# Side-chain substitutions in a nanobody against an anti-sigma factor antagonist

The starting design was a 120-residue nanobody, modelled with all three CDR loops against an anti-sigma factor antagonist from Bacillales.

Target sequence: MLQYSTTQEDSHLTVTFDGDFDIEATELIQDTIKPMLSDYSIVTINLSKVPFVDSSGMGLLIDLVRSMESSATVVRIAEVREEVFEVFELLQLPEILGEGTFV

Starting nanobody: EVQLVESGGGLVQPGGSLRLSCTTSTSLLSFLMIGWYRQAPGKQRELVASINVIGITNYADSMKGRFTISRDNARNTVFLEMNNLTTEDTAVYYCNALKLTRPFKKKDYWGQGTQVTVSS

Modelled complex:
């Protein structure tokens, strides 16, 4: 069960996820998280408390980041655990999203 | 349990075309990658094409331009369109799917294979 918390400073929103990114996160991402991001200039998605992401979770994460491409919002992904980042690399996410996306 | 069923193989003349299908018993989105390998007699199994969960495709160099992988998520089916076939494409073609399970273990699933024979 994925949980989240937010912190806000001016037009910068940080969303920190806690738990696994999998299919059970679908409603949270689509119905709660995505709608809130477009109001900010910079969004940081902090994955420091995300120990595992499966294939479905990868899709949700990509959809979340890609959904901001039509807006002026800059999305960053922070504090990805090493083992999770290795899966990102296997899927070529840094190339697809831009390596500057990962901080 | 995960099952992969290939179809569409057969005999075709050089220069011909075939379309292979692989139907899965679970959602295609549950796999990190799914694709096709082939094995000719006396040779090692080799990658032909794959498509990952976010839609990125990969092709072996020798298939580039002749083969196309695609998927239909609604029907849990992955396709390999093979064009301009030569006798060197004769092989058993296998569907392969890669699933990631906790704690980051990779598990491969294989179909039984479908024979493609290119002969005049």
């Amino acid at each position: 069960m994925l949980q989240y918390s937010t912190t806000q400073e001016d037009s910068h929103l940080t969303v920190t996820f806690d738990g696994d990114f999998d299919i059970e996160a679908t409603e949270l991402i689509q119905d709660t998280i995505k709608p809130m991001l477009s109001d900010y200039s910079i969004v940081t998605i902090n994955l420091s408390k995300v120990p595992f992401v499966d294939s479905s979770g990868m899709g949700l994460l990509i959809d979340l980041v890609r959904s901001m491409e039509s807006s002026a919002t800059v999305v960053r992904i922070a504090e990805v655990r090493e083992e999770v980042f290795e899966v990102f690399e296997l899927l070529q996410l840094p190339e697809i999203l831009g390596e500057g996306t990962f901080v | 349990e995960v099952q992969l069923v290939e179809s569409g193989g057969g005999l075709v003349q050089p220069g011909g075309s075939l379309r292979l299908s692989c139907t899965t018993s679970t959602s295609l989105l549950s796999f990190l990658m799914i694709g096709w390998y082939r094995q000719a007699p006396g040779k090692q199994r080799e990658l032909v094409a794959s498509i990952n969960v976010i839609g990125i495709t990969n092709y072996a160099d020798s298939m580039k331009g002749r083969f196309t992988i695609s998927r239909d998520n609604a029907r849990n089916t992955v396709f390999l369109e093979m064009n301009n076939l030569t006798t060197e494409d004769t092989a058993v073609y296998y569907c392969n799917a890669l699933k990631l399970t906790r704690p980051f273990k990779k598990k491969d699933y294989w179909g039984q294979g479908t024979q493609v024979t290119v002969s005049s």

Residues are numbered sequentially along each chain, not by an antibody scheme. CDR1 made backbone hydrogen bonds to target Ser55 and rested on target Leu90 and Leu91. CDR2 covered a helical surface including target Ile62 and Ile96. CDR3 lay across target Phe52 and Val87 and reached the acidic target residues Asp20 and Asp22.

Every structure and binding outcome described here was computed, not measured. Each mutant was made from, and compared with, the current lead, the best design up to that point.

## K99Q

Binder Lys99, in CDR3, had no steady contact with the target. K99Q was assessed, and the predicted verdict was a loss. The mutant could not be placed reliably on the target, a result the contacts did not explain.

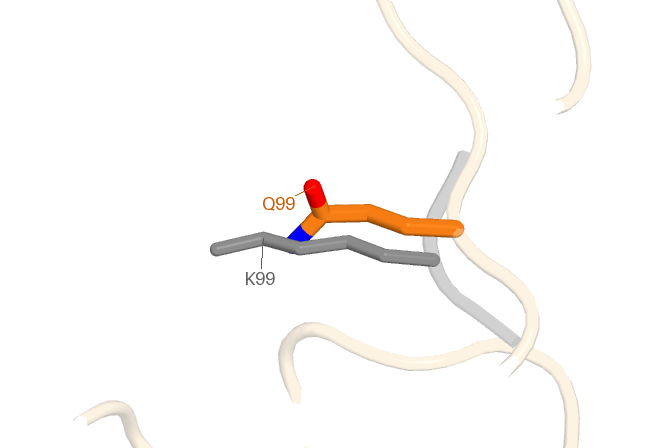
K99Q, with the old side chain gray and the new one orange; target residues, blue in other close-ups, are too distant to appear. Each close-up shows one of several predicted models, with close polar atoms joined by dashes; the text follows the consensus of the predictions, so the two can differ.

## L29Q

Binder Leu29, in CDR1, hydrogen-bonded to target Ser55 through its backbone. The L29Q change seemed to do nothing for predicted binding and was not kept. Gln29 only grazed target Ser55 and Ser56, suggesting that the side chain here contributed little.

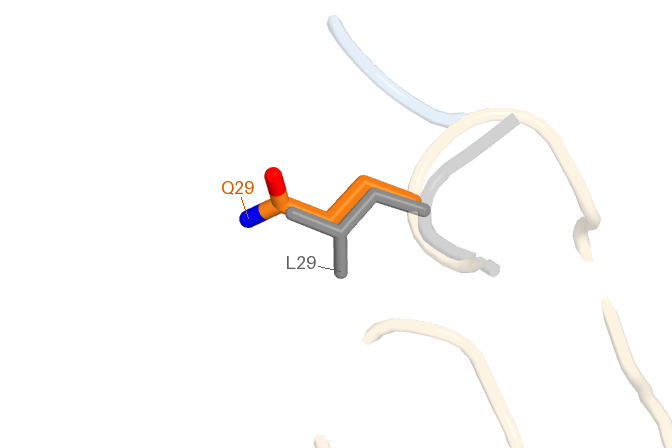
L29Q, with no target residue near enough to be drawn.

## R102Q

Binder Arg102, in CDR3, formed salt bridges with target Asp20 and Asp22 and lay against target Phe52. With R102Q, predicted binding worsened greatly. No dependable binding arrangement emerged, probably because the shorter, neutral glutamine could not replace the charge pairing.

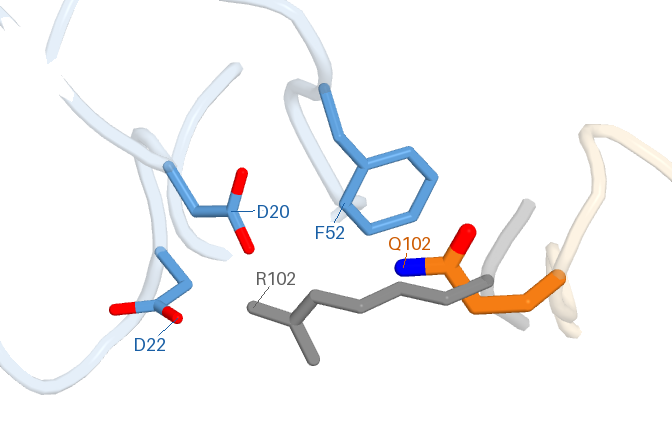
R102Q beside target Asp20, Asp22 and Phe52.

## N52W

Binder Asn52, in CDR2, rested on target Leu91. The N52W mutant was expected to bind more weakly than the current lead. Its position on the target was uncertain, and the indole ring may have been too large for the space.

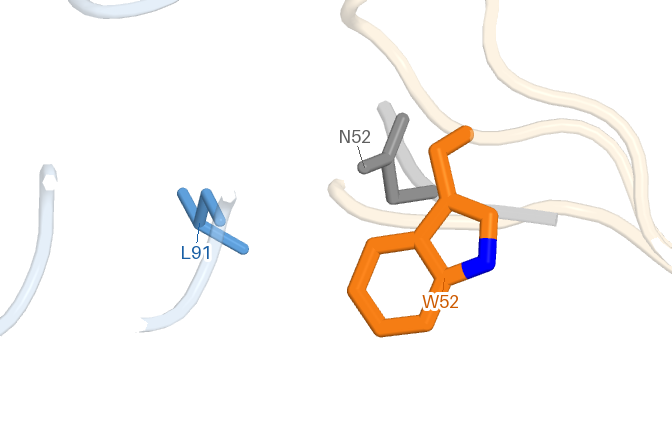
N52W beside target Leu91.

## V53I

Binder Val53, in CDR2, sat against target Ser55. For V53I, the computed verdict was a loss. The modelled complex became unreliable, perhaps because extra bulk on a stiff, branched side chain was hard to accommodate.

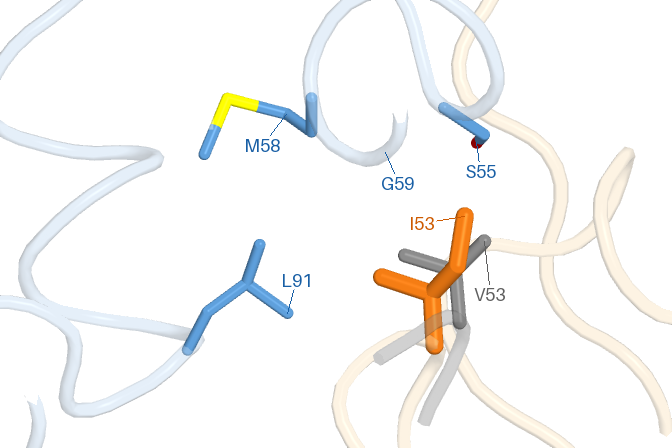
V53I with target Ser55, Met58, Gly59 and Leu91.

## V53Q

The same binder valine, next to target Ser55, was changed to glutamine. The substitution appeared to leave predicted binding about where it was, and valine stayed.

Gln53 hydrogen-bonded to the backbone of target Ser55 and touched target Leu91. Binder Ile54 also reached target Leu93, and binder Ile56 reached target Gln92. The cost of desolvating and ordering a flexible amide may have offset these additions.

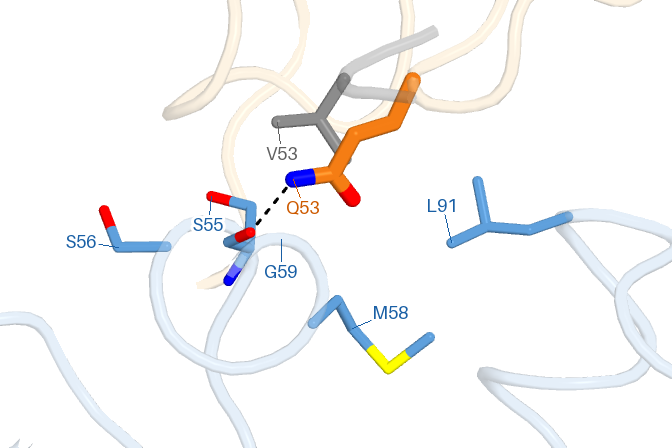
V53Q with target Ser55, Ser56, Met58, Gly59 and Leu91.

## L100G

Binder Leu100, in CDR3, nestled against target Phe52 and Val87. The predicted consequence of L100G was much weaker binding. The mutant had no well-defined placement. Glycine probably removed useful hydrophobic packing and may also have loosened the loop.

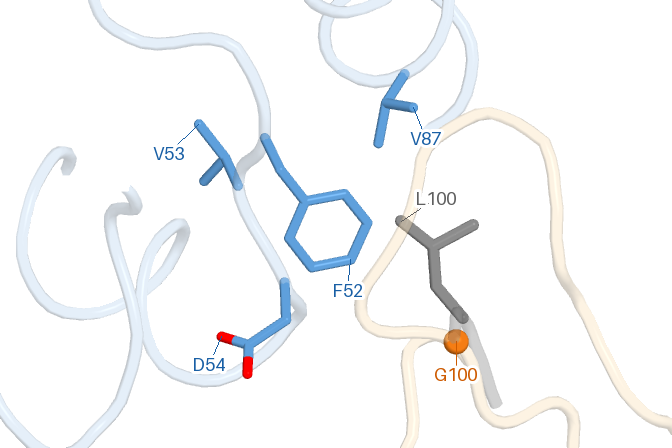
L100G laid onto the earlier design's pose, with target Phe52, Val53, Asp54 and Val87.

## L32Y

Binder Leu32, in CDR1, contacted target Ser55 and Leu91. For the L32Y mutant, expected binding fell far below that of the current lead. No trustworthy complex was obtained, plausibly because the longer, hydroxyl-bearing ring did not fit where leucine had.

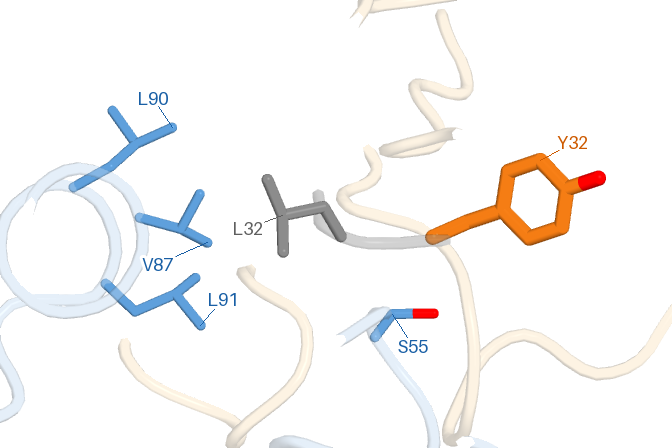
L32Y laid onto the earlier design's pose, with target Ser55, Val87, Leu90 and Leu91.

## L100F

Binder Leu100, the neighbour of target Phe52 and Val87, was next replaced by phenylalanine. The predicted verdict was a large loss, and the mutant's placement was doubtful. Taken with the glycine result, this suggested that the site required leucine's size and shape as well as its hydrophobicity.

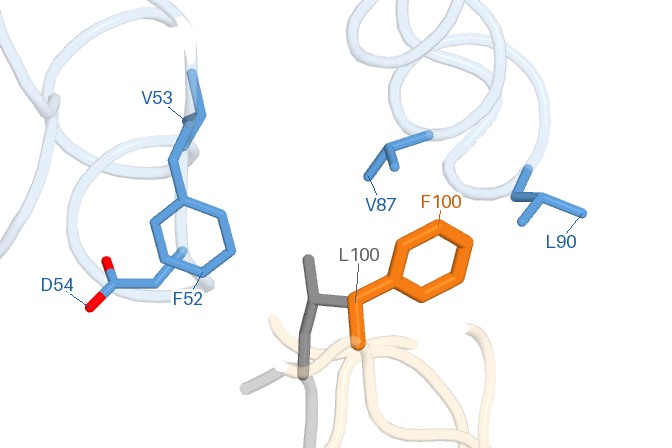
L100F with target Phe52, Val53, Asp54, Val87 and Leu90.

## I54F+I56V

In CDR2, binder Ile54 touched target Ile62 and Ile96, while binder Ile56 also met target Ile96. The I54F+I56V change seemed to help predicted binding, and this mutant replaced the starting design as the current lead.

Phe54 spread across target Met58, Ile62, Leu91, Leu93 and Ile96. Val56 kept the contact with target Ile96, although binder Leu100 lost target Val87. Fuller coverage of the hydrophobic patch by the ring was a plausible explanation, but neither substitution was tried alone, so the credit belonged to the pair.

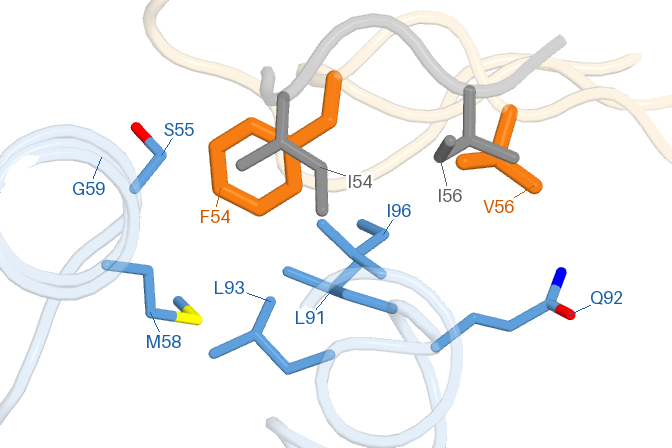
I54F+I56V with target residues including Met58, Leu91, Leu93 and Ile96.

## L98G

Binder Leu98, in CDR3, only brushed target Leu90. With L98G, modelled binding worsened. Gly98 made no persistent target contact, and binder Met33 lost its packing against target Leu90. Leucine may therefore have acted indirectly, supporting nearby side chains or the shape of the loop.

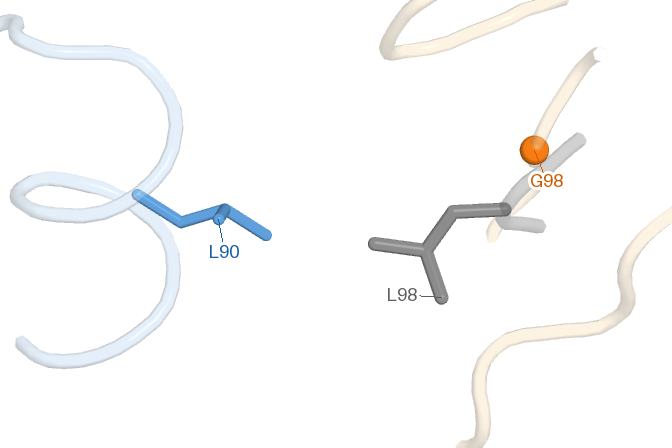
L98G beside target Leu90.

## P103R

Binder Pro103, in CDR3, made only glancing contact with target Pro51 and Phe52. The P103R mutant was expected to bind far more weakly than the current lead. It could not be positioned with confidence. Proline's restricted backbone may have held the flanking binder residues, Arg102 and Phe104, toward their partners.

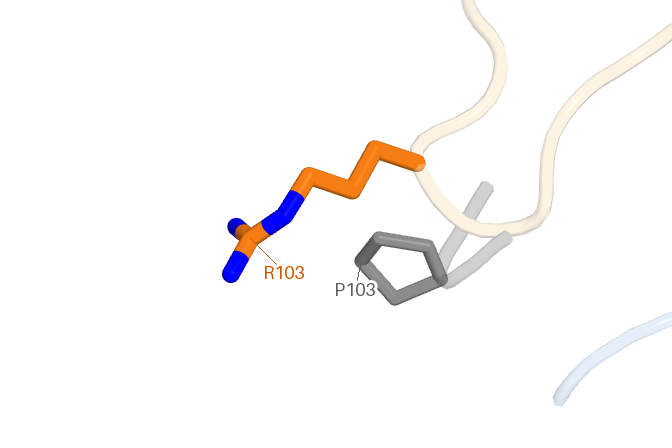
P103R, with no target residue close enough to be shown.

## N52T

In the current lead, binder Asn52 lay against target Leu91 and hydrogen-bonded to its backbone. N52T was assessed, and the predicted verdict was a gain, so the substitution was carried forward.

Thr52 kept the packing without the hydrogen bond. A compact side chain bearing a methyl group may have suited the target leucine better, consistent with the tight space suggested by tryptophan.

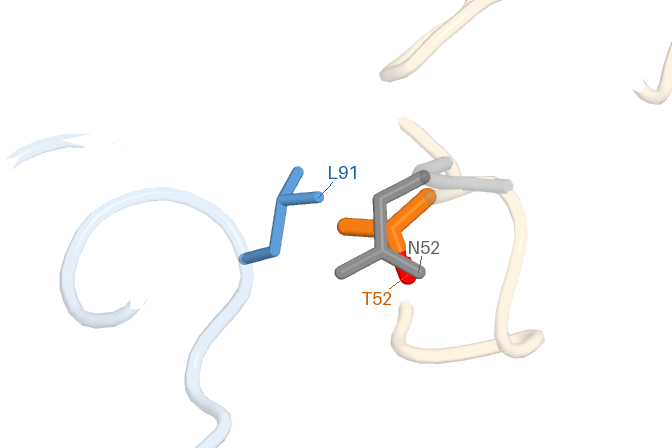
N52T beside target Leu91.

## M33R+F104Y

Binder Met33, in CDR1, rested on target Leu90, and binder Phe104, in CDR3, contacted target Phe52, Glu83, Val84 and Val87. The M33R+F104Y change appeared to hurt predicted binding severely.

Arg33 scarcely reached target Leu90. Tyr104 met target Pro51 and hydrogen-bonded to its backbone, keeping the old partners except target Val87, which binder Leu100 regained. A charge beside a hydrophobic residue, a ring displaced by its hydroxyl, or both could have been responsible.

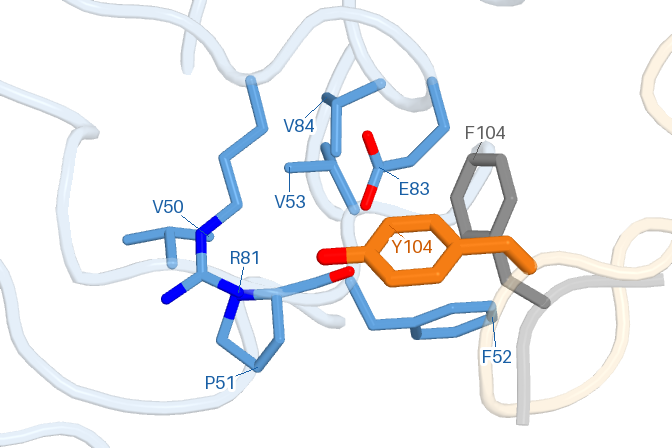
F104Y with target residues including Pro51, Phe52, Glu83 and Val84.

## M33I

Binder Met33, still against target Leu90 in the current lead, was changed to isoleucine. Predicted binding held, and methionine was retained. Ile33 touched target Leu90 and Leu91, suggesting that either hydrophobic side chain could serve here.

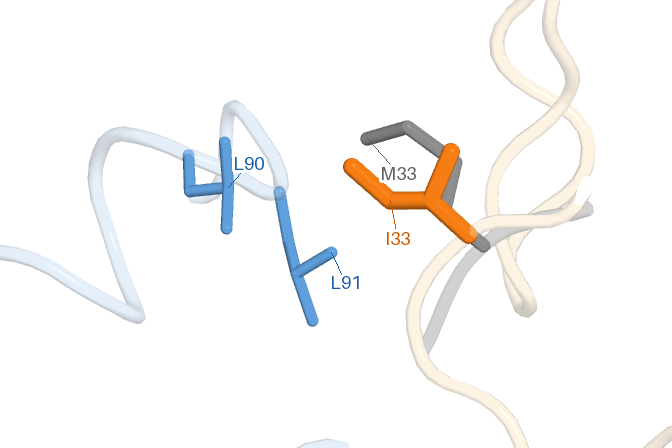
M33I with target Leu90 and Leu91.

## F104M

Binder Phe104, set among target Phe52, Glu83, Val84 and Val87, was replaced by methionine. This mutant was expected to bind more strongly than the current lead and took its place.

Met104 kept the same partners, while binder Leu100 gained contact with target Asp54. The flexible thioether side chain may have followed the surface more closely than a rigid ring, allowing CDR3 to settle.

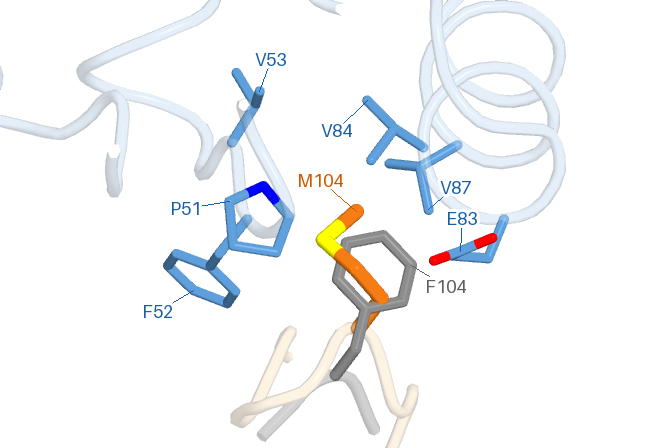
F104M with target residues including Phe52, Glu83, Val84 and Val87.

## L98F

Binder Leu98, marginally in contact with target Leu90, was changed to phenylalanine. The computed verdict was a loss, so leucine stayed.

Phe98 packed against target Leu90, binder Leu100 traded target Asp54 for Val87, and binder Arg102 added packing against target Asp20. Binder Phe54, however, lost target Gly59. The ring may have shifted the wider interface unfavourably. As glycine had also fared worse, an intermediate size seemed to suit this position.

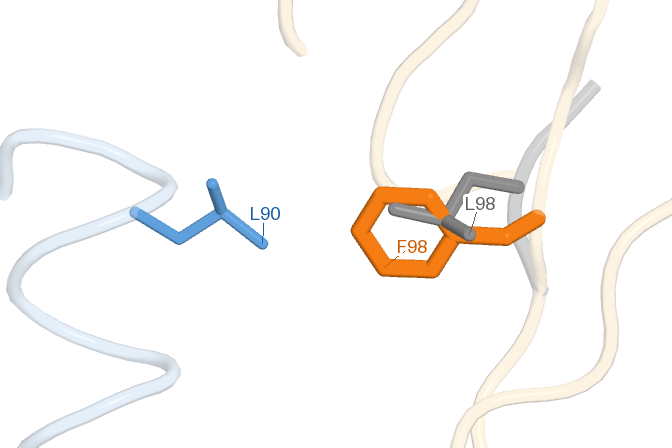
L98F beside target Leu90.

## The resulting nanobody

The best design overall carried N52T+I54F+I56V+F104M. It was predicted to bind far better than the starting design, and its interface was modelled with confidence.

Final sequence: EVQLVESGGGLVQPGGSLRLSCTTSTSLLSFLMIGWYRQAPGKQRELVASITVFGVTNYADSMKGRFTISRDNARNTVFLEMNNLTTEDTAVYYCNALKLTRPMKKKDYWGQGTQVTVSS

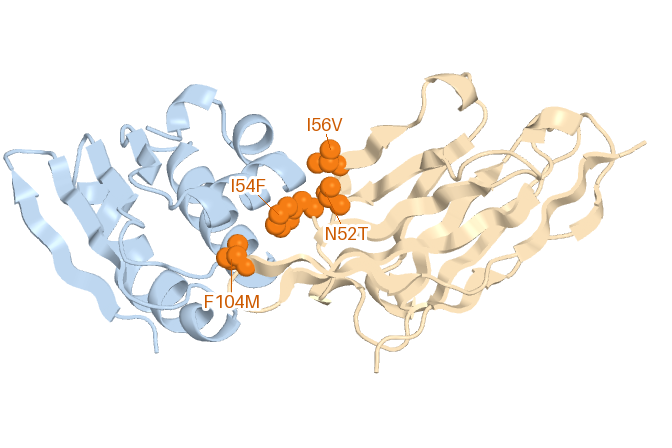
The whole final complex, with the target pale blue, the binder pale orange and the side chains that differ from the start as orange spheres.

## What the target asks of a binder

The predictions favoured hydrophobic coverage of the target's helical face around Met58, Ile62, Leu91, Leu93 and Ile96. Binder Phe54 and Val56 supplied this as a pair, with a compact Thr52 alongside. In CDR1, they favoured keeping Leu32, which ended against target Val87 and Leu91, and a methionine or isoleucine at position 33 against target Leu90. Binder Leu29 contributed through its backbone hydrogen bond to target Ser55.

In CDR3, the predictions favoured positively charged Arg102 opposite target Asp20 and Asp22, medium-sized Leu100 against target Phe52, and flexible, nonpolar Met104 among target Phe52, Glu83, Val84 and Val87. Binder Leu98, Lys99 and Pro103 were best left alone despite having little direct contact.

The substitutions to avoid, by these predictions, were aromatic rings at binder positions 32, 52, 98 and 100, glycine at 98 or 100, isoleucine at 53, loss of the charge at 102, and the M33R+F104Y combination. Added hydrogen bonds and contacts did not reliably improve predicted binding; matching each side chain's size and shape to its site appeared to matter more.